The target was a nuclear transport factor 2 family protein from Chloroflexota.

Target sequence: MLHKFSTMETVRQFLAAFSEADKSLLDSLLTSHAYLRLRRDIGENVYRMRANVRNALLTERLRWGTGNLDIQDWTVEGSTVTVKFTVREPGRLFFSAQVYVLTLTVHQEKVGAVSLLCGEEQAFPLPSWPVSRPAVAAV

Starting nanobody sequence: DVQLQESGGGLVQAGGSLRLSCAASGSISSFNEVGWWRQAPGKEREFVARIFFAFFPNLADSVKGRFTISIDSAENTLALQMNRLKPEDTAVYYCFAKSEESYWGQGTQVTVSS

Predicted structure:
Amino acid sequence: MLHKFSTMETVRQFLAAFSEADKSLLDSLLTSHAYLRLRRDIGENVYRMRANVRNALLTERLRWGTGNLDIQDWTVEGSTVTVKFTVREPGRLFFSAQVYVLTLTVHQEKVGAVSLLCGEEQAFPLPSWPVSRPAVAAV
Amino acid sequence: DVQLQESGGGLVQAGGSLRLSCAASGSISSFNEVGWWRQAPGKEREFVARIFFAFFPNLADSVKGRFTISIDSAENTLALQMNRLKPEDTAVYYCFAKSEESYWGQGTQVTVSS
Repeated sequence: MLHKFSTMETVRQFLAAFSEADKSLLDSLLTSHAYLRLRRDIGENVYRMRANVRNALLTERLRWGTGNLDIQDWTVEGSTVTVKFTVREPGRLFFSAQVYVLTLTVHQEKVGAVSLLCGEEQAFPLPSWPVSRPAVAAV
Repeated sequence: DVQLQESGGGLVQAGGSLRLSCAASGSISSFNEVGWWRQAPGKEREFVARIFFAFFPNLADSVKGRFTISIDSAENTLALQMNRLKPEDTAVYYCFAKSEESYWGQGTQVTVSS
């Protein structure tokens, strides 16, 4: 029987592939007609089709050099997952000044739409989690 | 419903080490976020360490370089390796797991004597 990935499993693999610059895994996780909206400062680039989206994502990953993806928050709404992260270089402060918001829309265990926003001044307000931590939940 | 049970707490001298474990009734690597918080007597709960999406660790500055967080998928446990312990690490340590809902363990006491 074929094993079906959940939305969260697809997102988990996508984040790992992106962070590790794994070209073949990224290809396997993108739909053939995937698109990417990449927003930096006041500009936006749109990339269409799997190969172009993969290449644009890998190019962005390469900008980090030795920096590591440092997740700060996440939200889920249906099949769409948004991840807020910073890029942290070894030996530096706990996060960099540049904040990224990555939004992934999953369709049938593959990512069909990607939005990547760079900087806190981007047009999209991010969902925010409460600063207080949850209380102990009843079982 | 998810149940979380911490173990491995105890009394240790400053400079010593302890390893905490958190056993889960469900698959621990299926949560978006799992981790550890602590609460010292008379203080608010303080974040210690977490793993996002079973892959991306994030640690509080106060424990970086001393603590390591990991998931053992085979044992279905979340672990916190605590090295070079200090008296200010004394607290009850709580395991947490979060997806759409948040879950907490009952806590395990760690006491670091000077």

All structures and binding effects described here were computed, and none was measured.

Round 1 tried S29D in the binder's CDR1 and was predicted to be neutral. The serine had no stable partner, while D29 made a backbone hydrogen bond with target R12. That brought no evident advantage, and serine was kept.

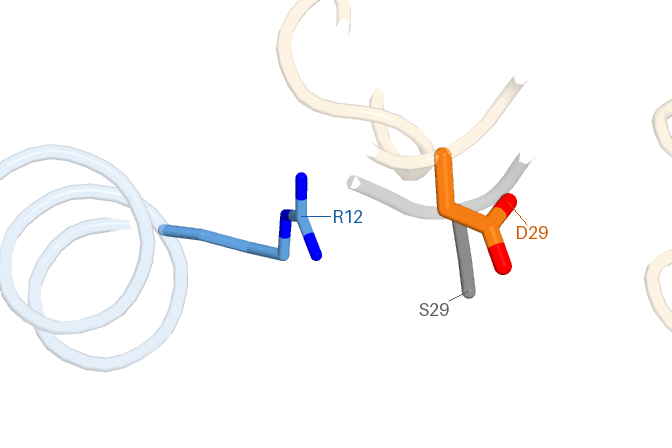
S29D beside target R12, with the old side chain in gray, the new one in orange and the target in blue. The close-ups each come from a single predicted structure, whose polar contacts are dashed; the text counts only contacts that most of the models share.

In round 2, N32F in CDR1 made the nanobody more likely to bind, by the model. The asparagine had rested against target M8 and W74. Phenylalanine kept those contacts and reached target V76 and V81 as the pose shifted, suggesting that a large nonpolar ring suited this hydrophobic patch better than a small amide. N32F was carried forward.

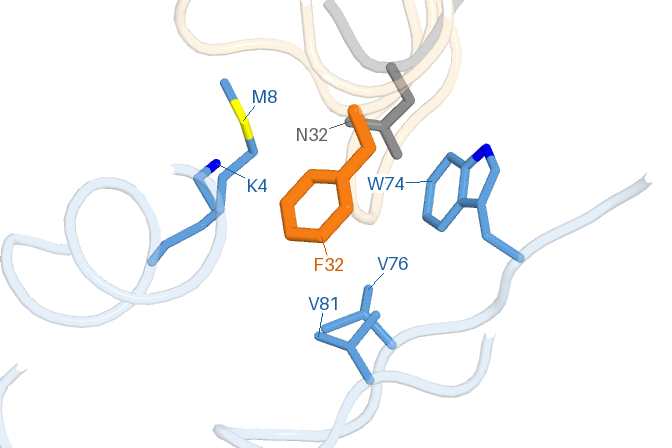
N32F with target K4, M8, W74, V76 and V81.

Round 3 introduced F52V in CDR2, and the modelled interface deteriorated sharply. F52 had lain across I71, Q72 and W74 on a target strand. Valine still met I71 and W74 but lost Q72, and the binder moved. Its short, β-branched side chain probably filled the space poorly, and the mutation was dropped.

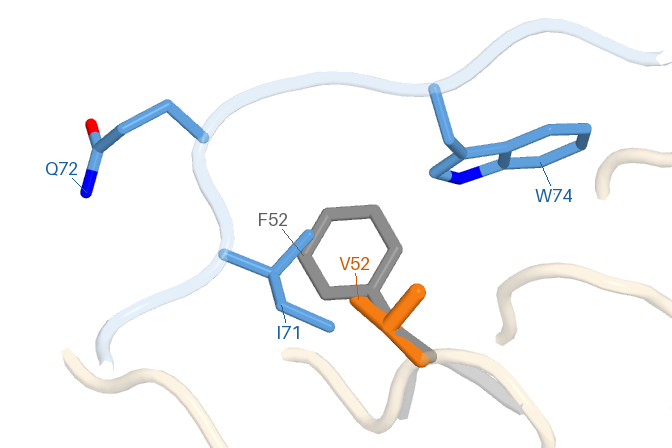
F52V with target I71, Q72 and W74.

Round 4 combined F52L and F53N in CDR2 with S99N in CDR3, and underperformed badly in silico. In the best design so far, binder F52 covered the target strand, F53 sat among target M8, V11, R12, L15, I71, W74, V81 and V83, and S99 only grazed target W74. The variant could not be placed reliably, so its contacts were unknown and no single mutation could be blamed. The set was discarded.

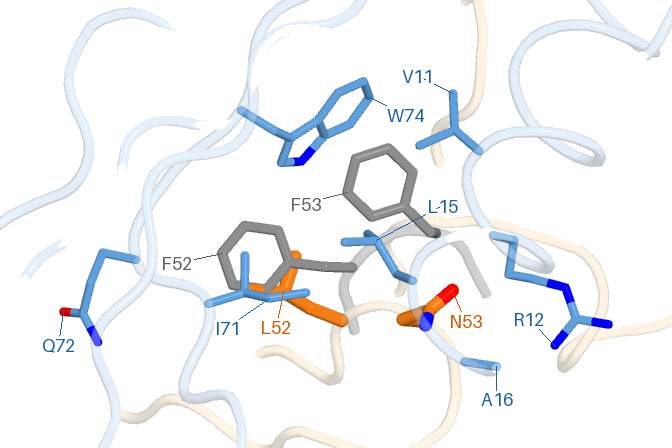
F53N and F52L with target V11, R12, L15, A16, I71, Q72 and W74.

The CDR1 mutation E33D, in round 5, was predicted to be strongly deleterious. Glutamate both leaned against target W74 and hydrogen-bonded to it, whereas aspartate kept only the packing. With the same charge but one methylene fewer, it most likely could not reach far enough to make the bond. E33 stayed.

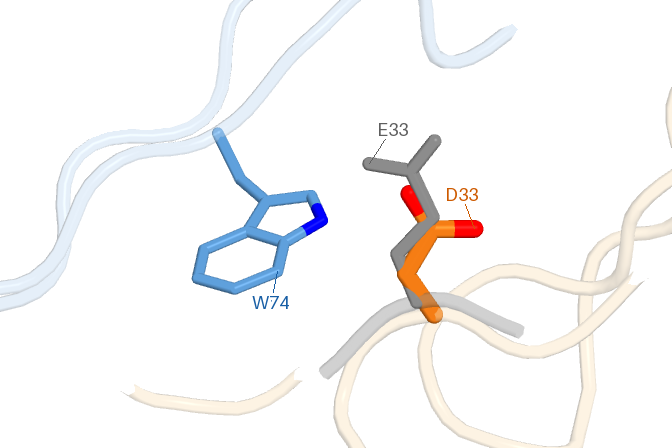
E33D beside target W74.

Round 6 tested S99N alone, and the predicted likelihood of binding hardly changed. Either small polar side chain merely brushed target W74, so the best design so far kept its serine.

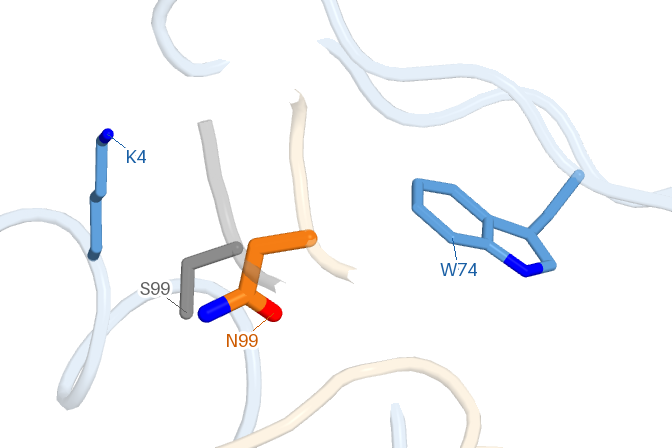
S99N with target K4 and W74.

In round 7, F55N in CDR2 performed on a par with the best design so far in silico. The ring had rested on target R12, while asparagine only skimmed target R12 and A16. Binder A54 settled against R12 instead, which may have offset the loss. The mutation was not kept.

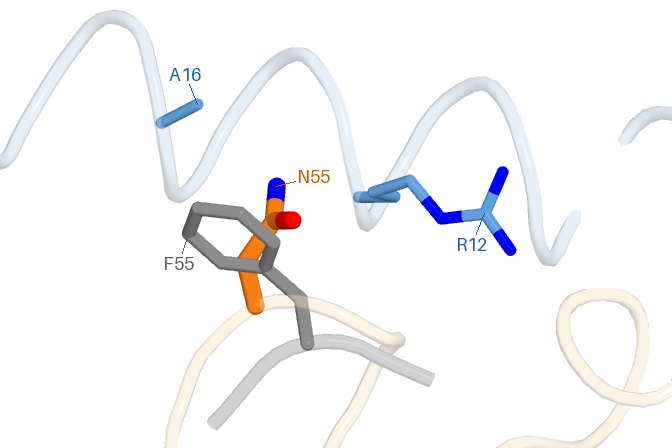
F55N with target R12 and A16.

Round 8 brought together S30F in CDR1, F53L in CDR2 and K98G in CDR3, leaving the nanobody far less likely to bind, by the model. Beforehand, binder S30 touched target F5, F53 filled the hydrophobic patch between helix and strands, and K98 lay against target W74. No dependable pose emerged afterwards. Added bulk, lost packing or a more flexible CDR3 could each have contributed, and all three mutations were dropped.

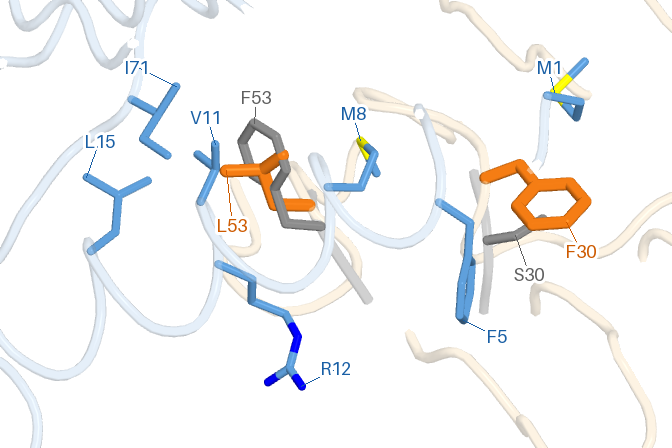
F53L and S30F with target M1, F5, M8, V11, R12, L15 and I71.

Round 9 reversed a charge in CDR3 with E101R and was predicted to be neutral. Neither side chain engaged the target consistently, which probably explains the indifference. E101 was retained.

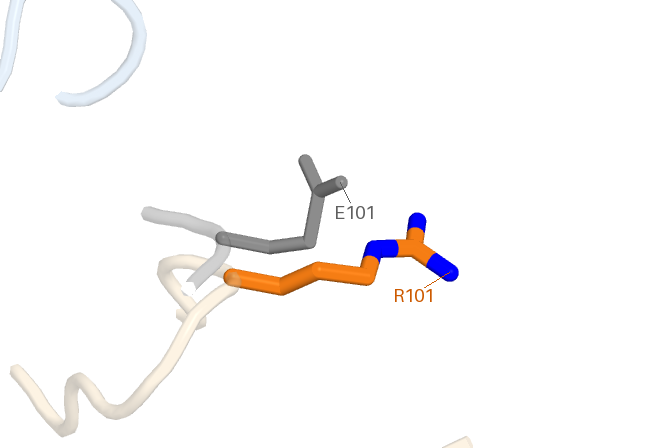
E101R, with no target residue close enough to be drawn.

With R50H in CDR2, in round 10, the modelled interface deteriorated greatly. Arginine had made only glancing contact with target Q72. Histidine sat against P127 in a target loop, and binder F55 picked up target A16. These contacts did not explain so large a loss, though arginine's length or charge may have mattered. R50 stayed.

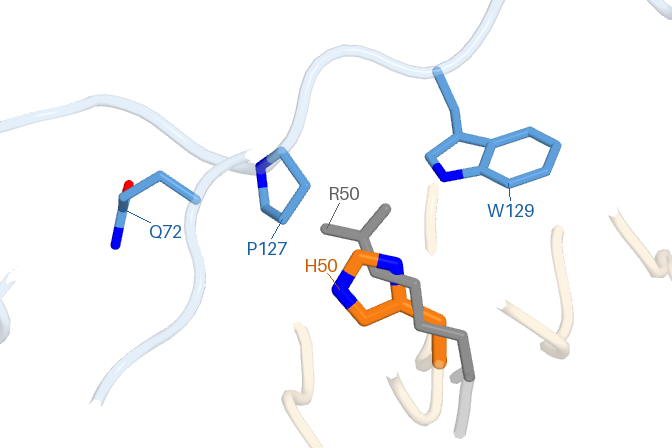
R50H with target Q72, P127 and W129.

Round 11 tried F32H, which underperformed in silico. Histidine preserved the contacts with target M8, W74 and V76 but lost V81. The pose shifted, bringing binder Q3 against target V136 and A138, and binder F55 against target A16, without making up the difference. A smaller, more polar ring seemed a poorer match for this greasy surface, and F32 was kept.

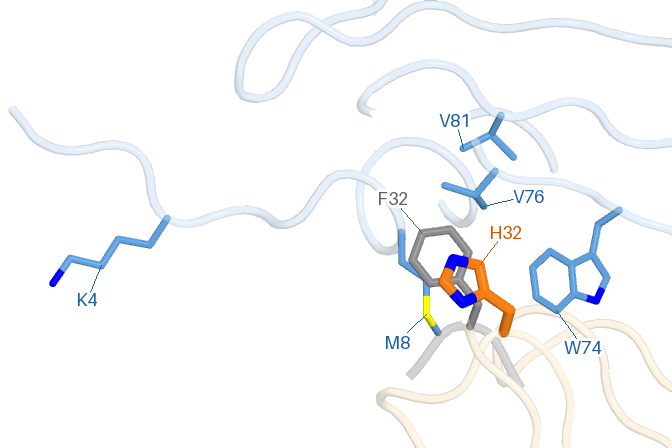
F32H with target K4, M8, W74, V76 and V81.

Round 12 combined F53N, F55M and S99N, and the modelled interface improved. Binder position 53 gave up its broad hydrophobic packing to lie against target R12 and form hydrogen bonds with it, including to its backbone. Position 55 moved from target R12 to A16 and E20, and position 99 went from grazing target W74 to resting on M8.

In the new pose, binder S29 gained a backbone hydrogen bond with target R12, while binder F32 left target V81 for R12 and L15. F32 may thus have taken over part of the old role of F53, leaving asparagine to supply polar contacts. This round could not apportion the credit, and all three mutations were carried forward.

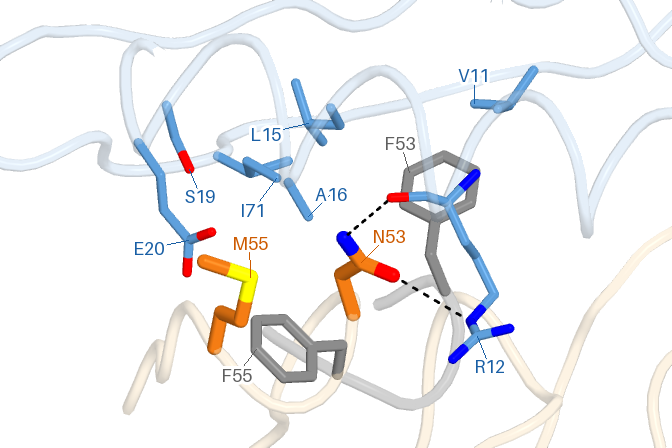
F53N and F55M with target V11, R12, L15, A16, S19, E20 and I71.

In round 13, F56L and N58S in CDR2, together with E100N in CDR3, were predicted to be highly deleterious. Binder F56 had spanned target L15, S19, L69 and I71, with N58 against target W129 and E100 against target V76. The model found no trustworthy placement for the variant. Losing the broad ring of F56 was a plausible cause, but it was not separated from the other changes, and none was kept.

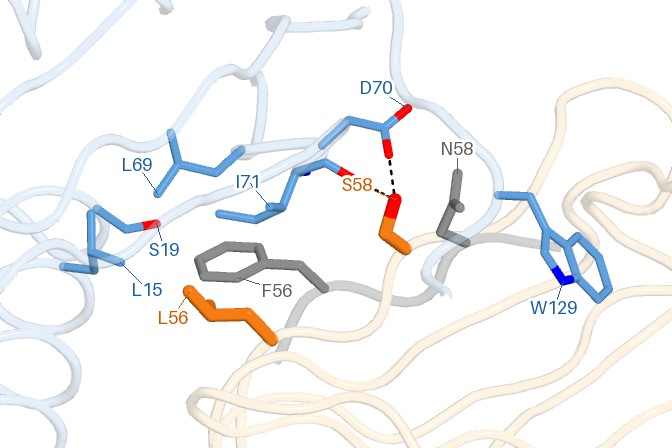
F56L and N58S with target L15, S19, L69, D70, I71 and W129.

Round 14 made F52L alone, and it outperformed the best design so far in silico. Phenylalanine had touched target I71 and W74, while leucine held only I71. As the pose adjusted, binder R50 formed a salt bridge with target D73, N53 reached target I71, and F56 met target D70. N53 lost its packing and backbone bond with target R12 but remained hydrogen-bonded to that residue, and M55 let go of target A16. Leucine, less bulky than phenylalanine yet longer than valine, may have let CDR2 settle along the strand. It was carried forward.

This design differed from the round 4 variant only in having methionine rather than phenylalanine at binder position 55. F55M therefore mattered greatly to the prediction in this background, although the contacts did not show why.

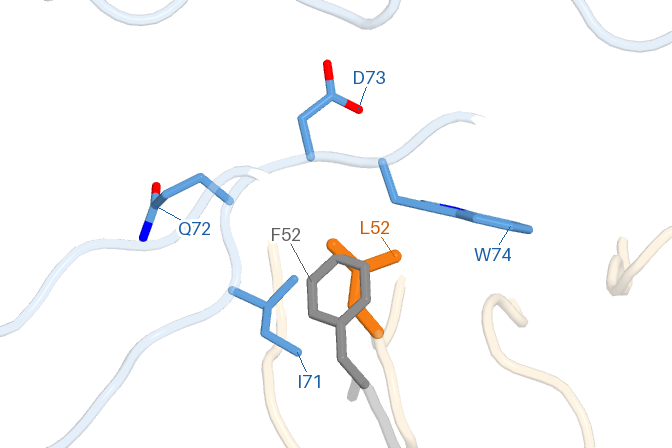
F52L with target I71, Q72, D73 and W74.

After F32K, in round 15, the model judged the nanobody much less likely to bind. F32 had nestled among target M8, R12, L15 and W74, and the lysine variant had no reliable pose. A positive charge was presumably unwelcome in a largely nonpolar site beside an arginine, and phenylalanine stayed.

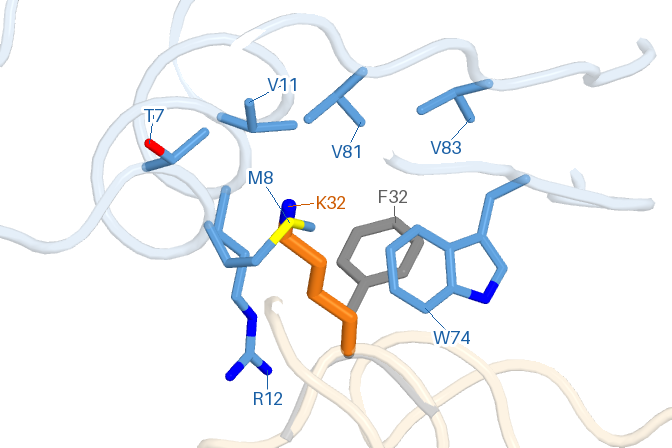
F32K laid onto the earlier design's pose, with target T7, M8, V11, R12, W74, V81 and V83.

The best design overall came from round 14 and carried N32F, F52L, F53N, F55M and S99N. By the model it was far more likely to bind than the starting nanobody, and its interface was predicted with confidence.

Final sequence: DVQLQESGGGLVQAGGSLRLSCAASGSISSFFEVGWWRQAPGKEREFVARILNAMFPNLADSVKGRFTISIDSAENTLALQMNRLKPEDTAVYYCFAKNEESYWGQGTQVTVSS

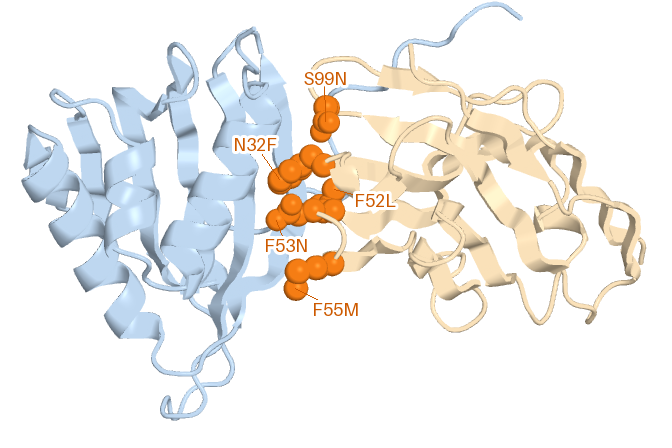
The whole final complex, with the target in pale blue, the binder in pale orange and the side chains that differ from the start as orange spheres.

The predictions favored a binder that covered both the target's helical face at M8, R12 and L15 and its strand from L69 to W74. In CDR1, that meant a large nonpolar ring at position 32 and a glutamate at 33, long enough to hydrogen-bond to target W74. In CDR2, they favored arginine at 50, pairing with target D73 and the Q72 backbone, and leucine at 52 against target I71. Asparagine at 53 bonded to target R12, but the L52 and N53 pairing fared well with methionine at 55 and badly with phenylalanine.

Other binder contacts were never tested singly: F56 on target L69 to I71, K98 on W74, E100 on T7 and M8, and framework F47 and W104 on the target loop at W129, P134 and A135. Binder positions 29, 99 and 101 tolerated the single mutations tried. The predictions argued against histidine or lysine at 32, a shorter acid at 33, histidine at 50 and valine at 52, and they favored judging neighboring CDR2 side chains as a set.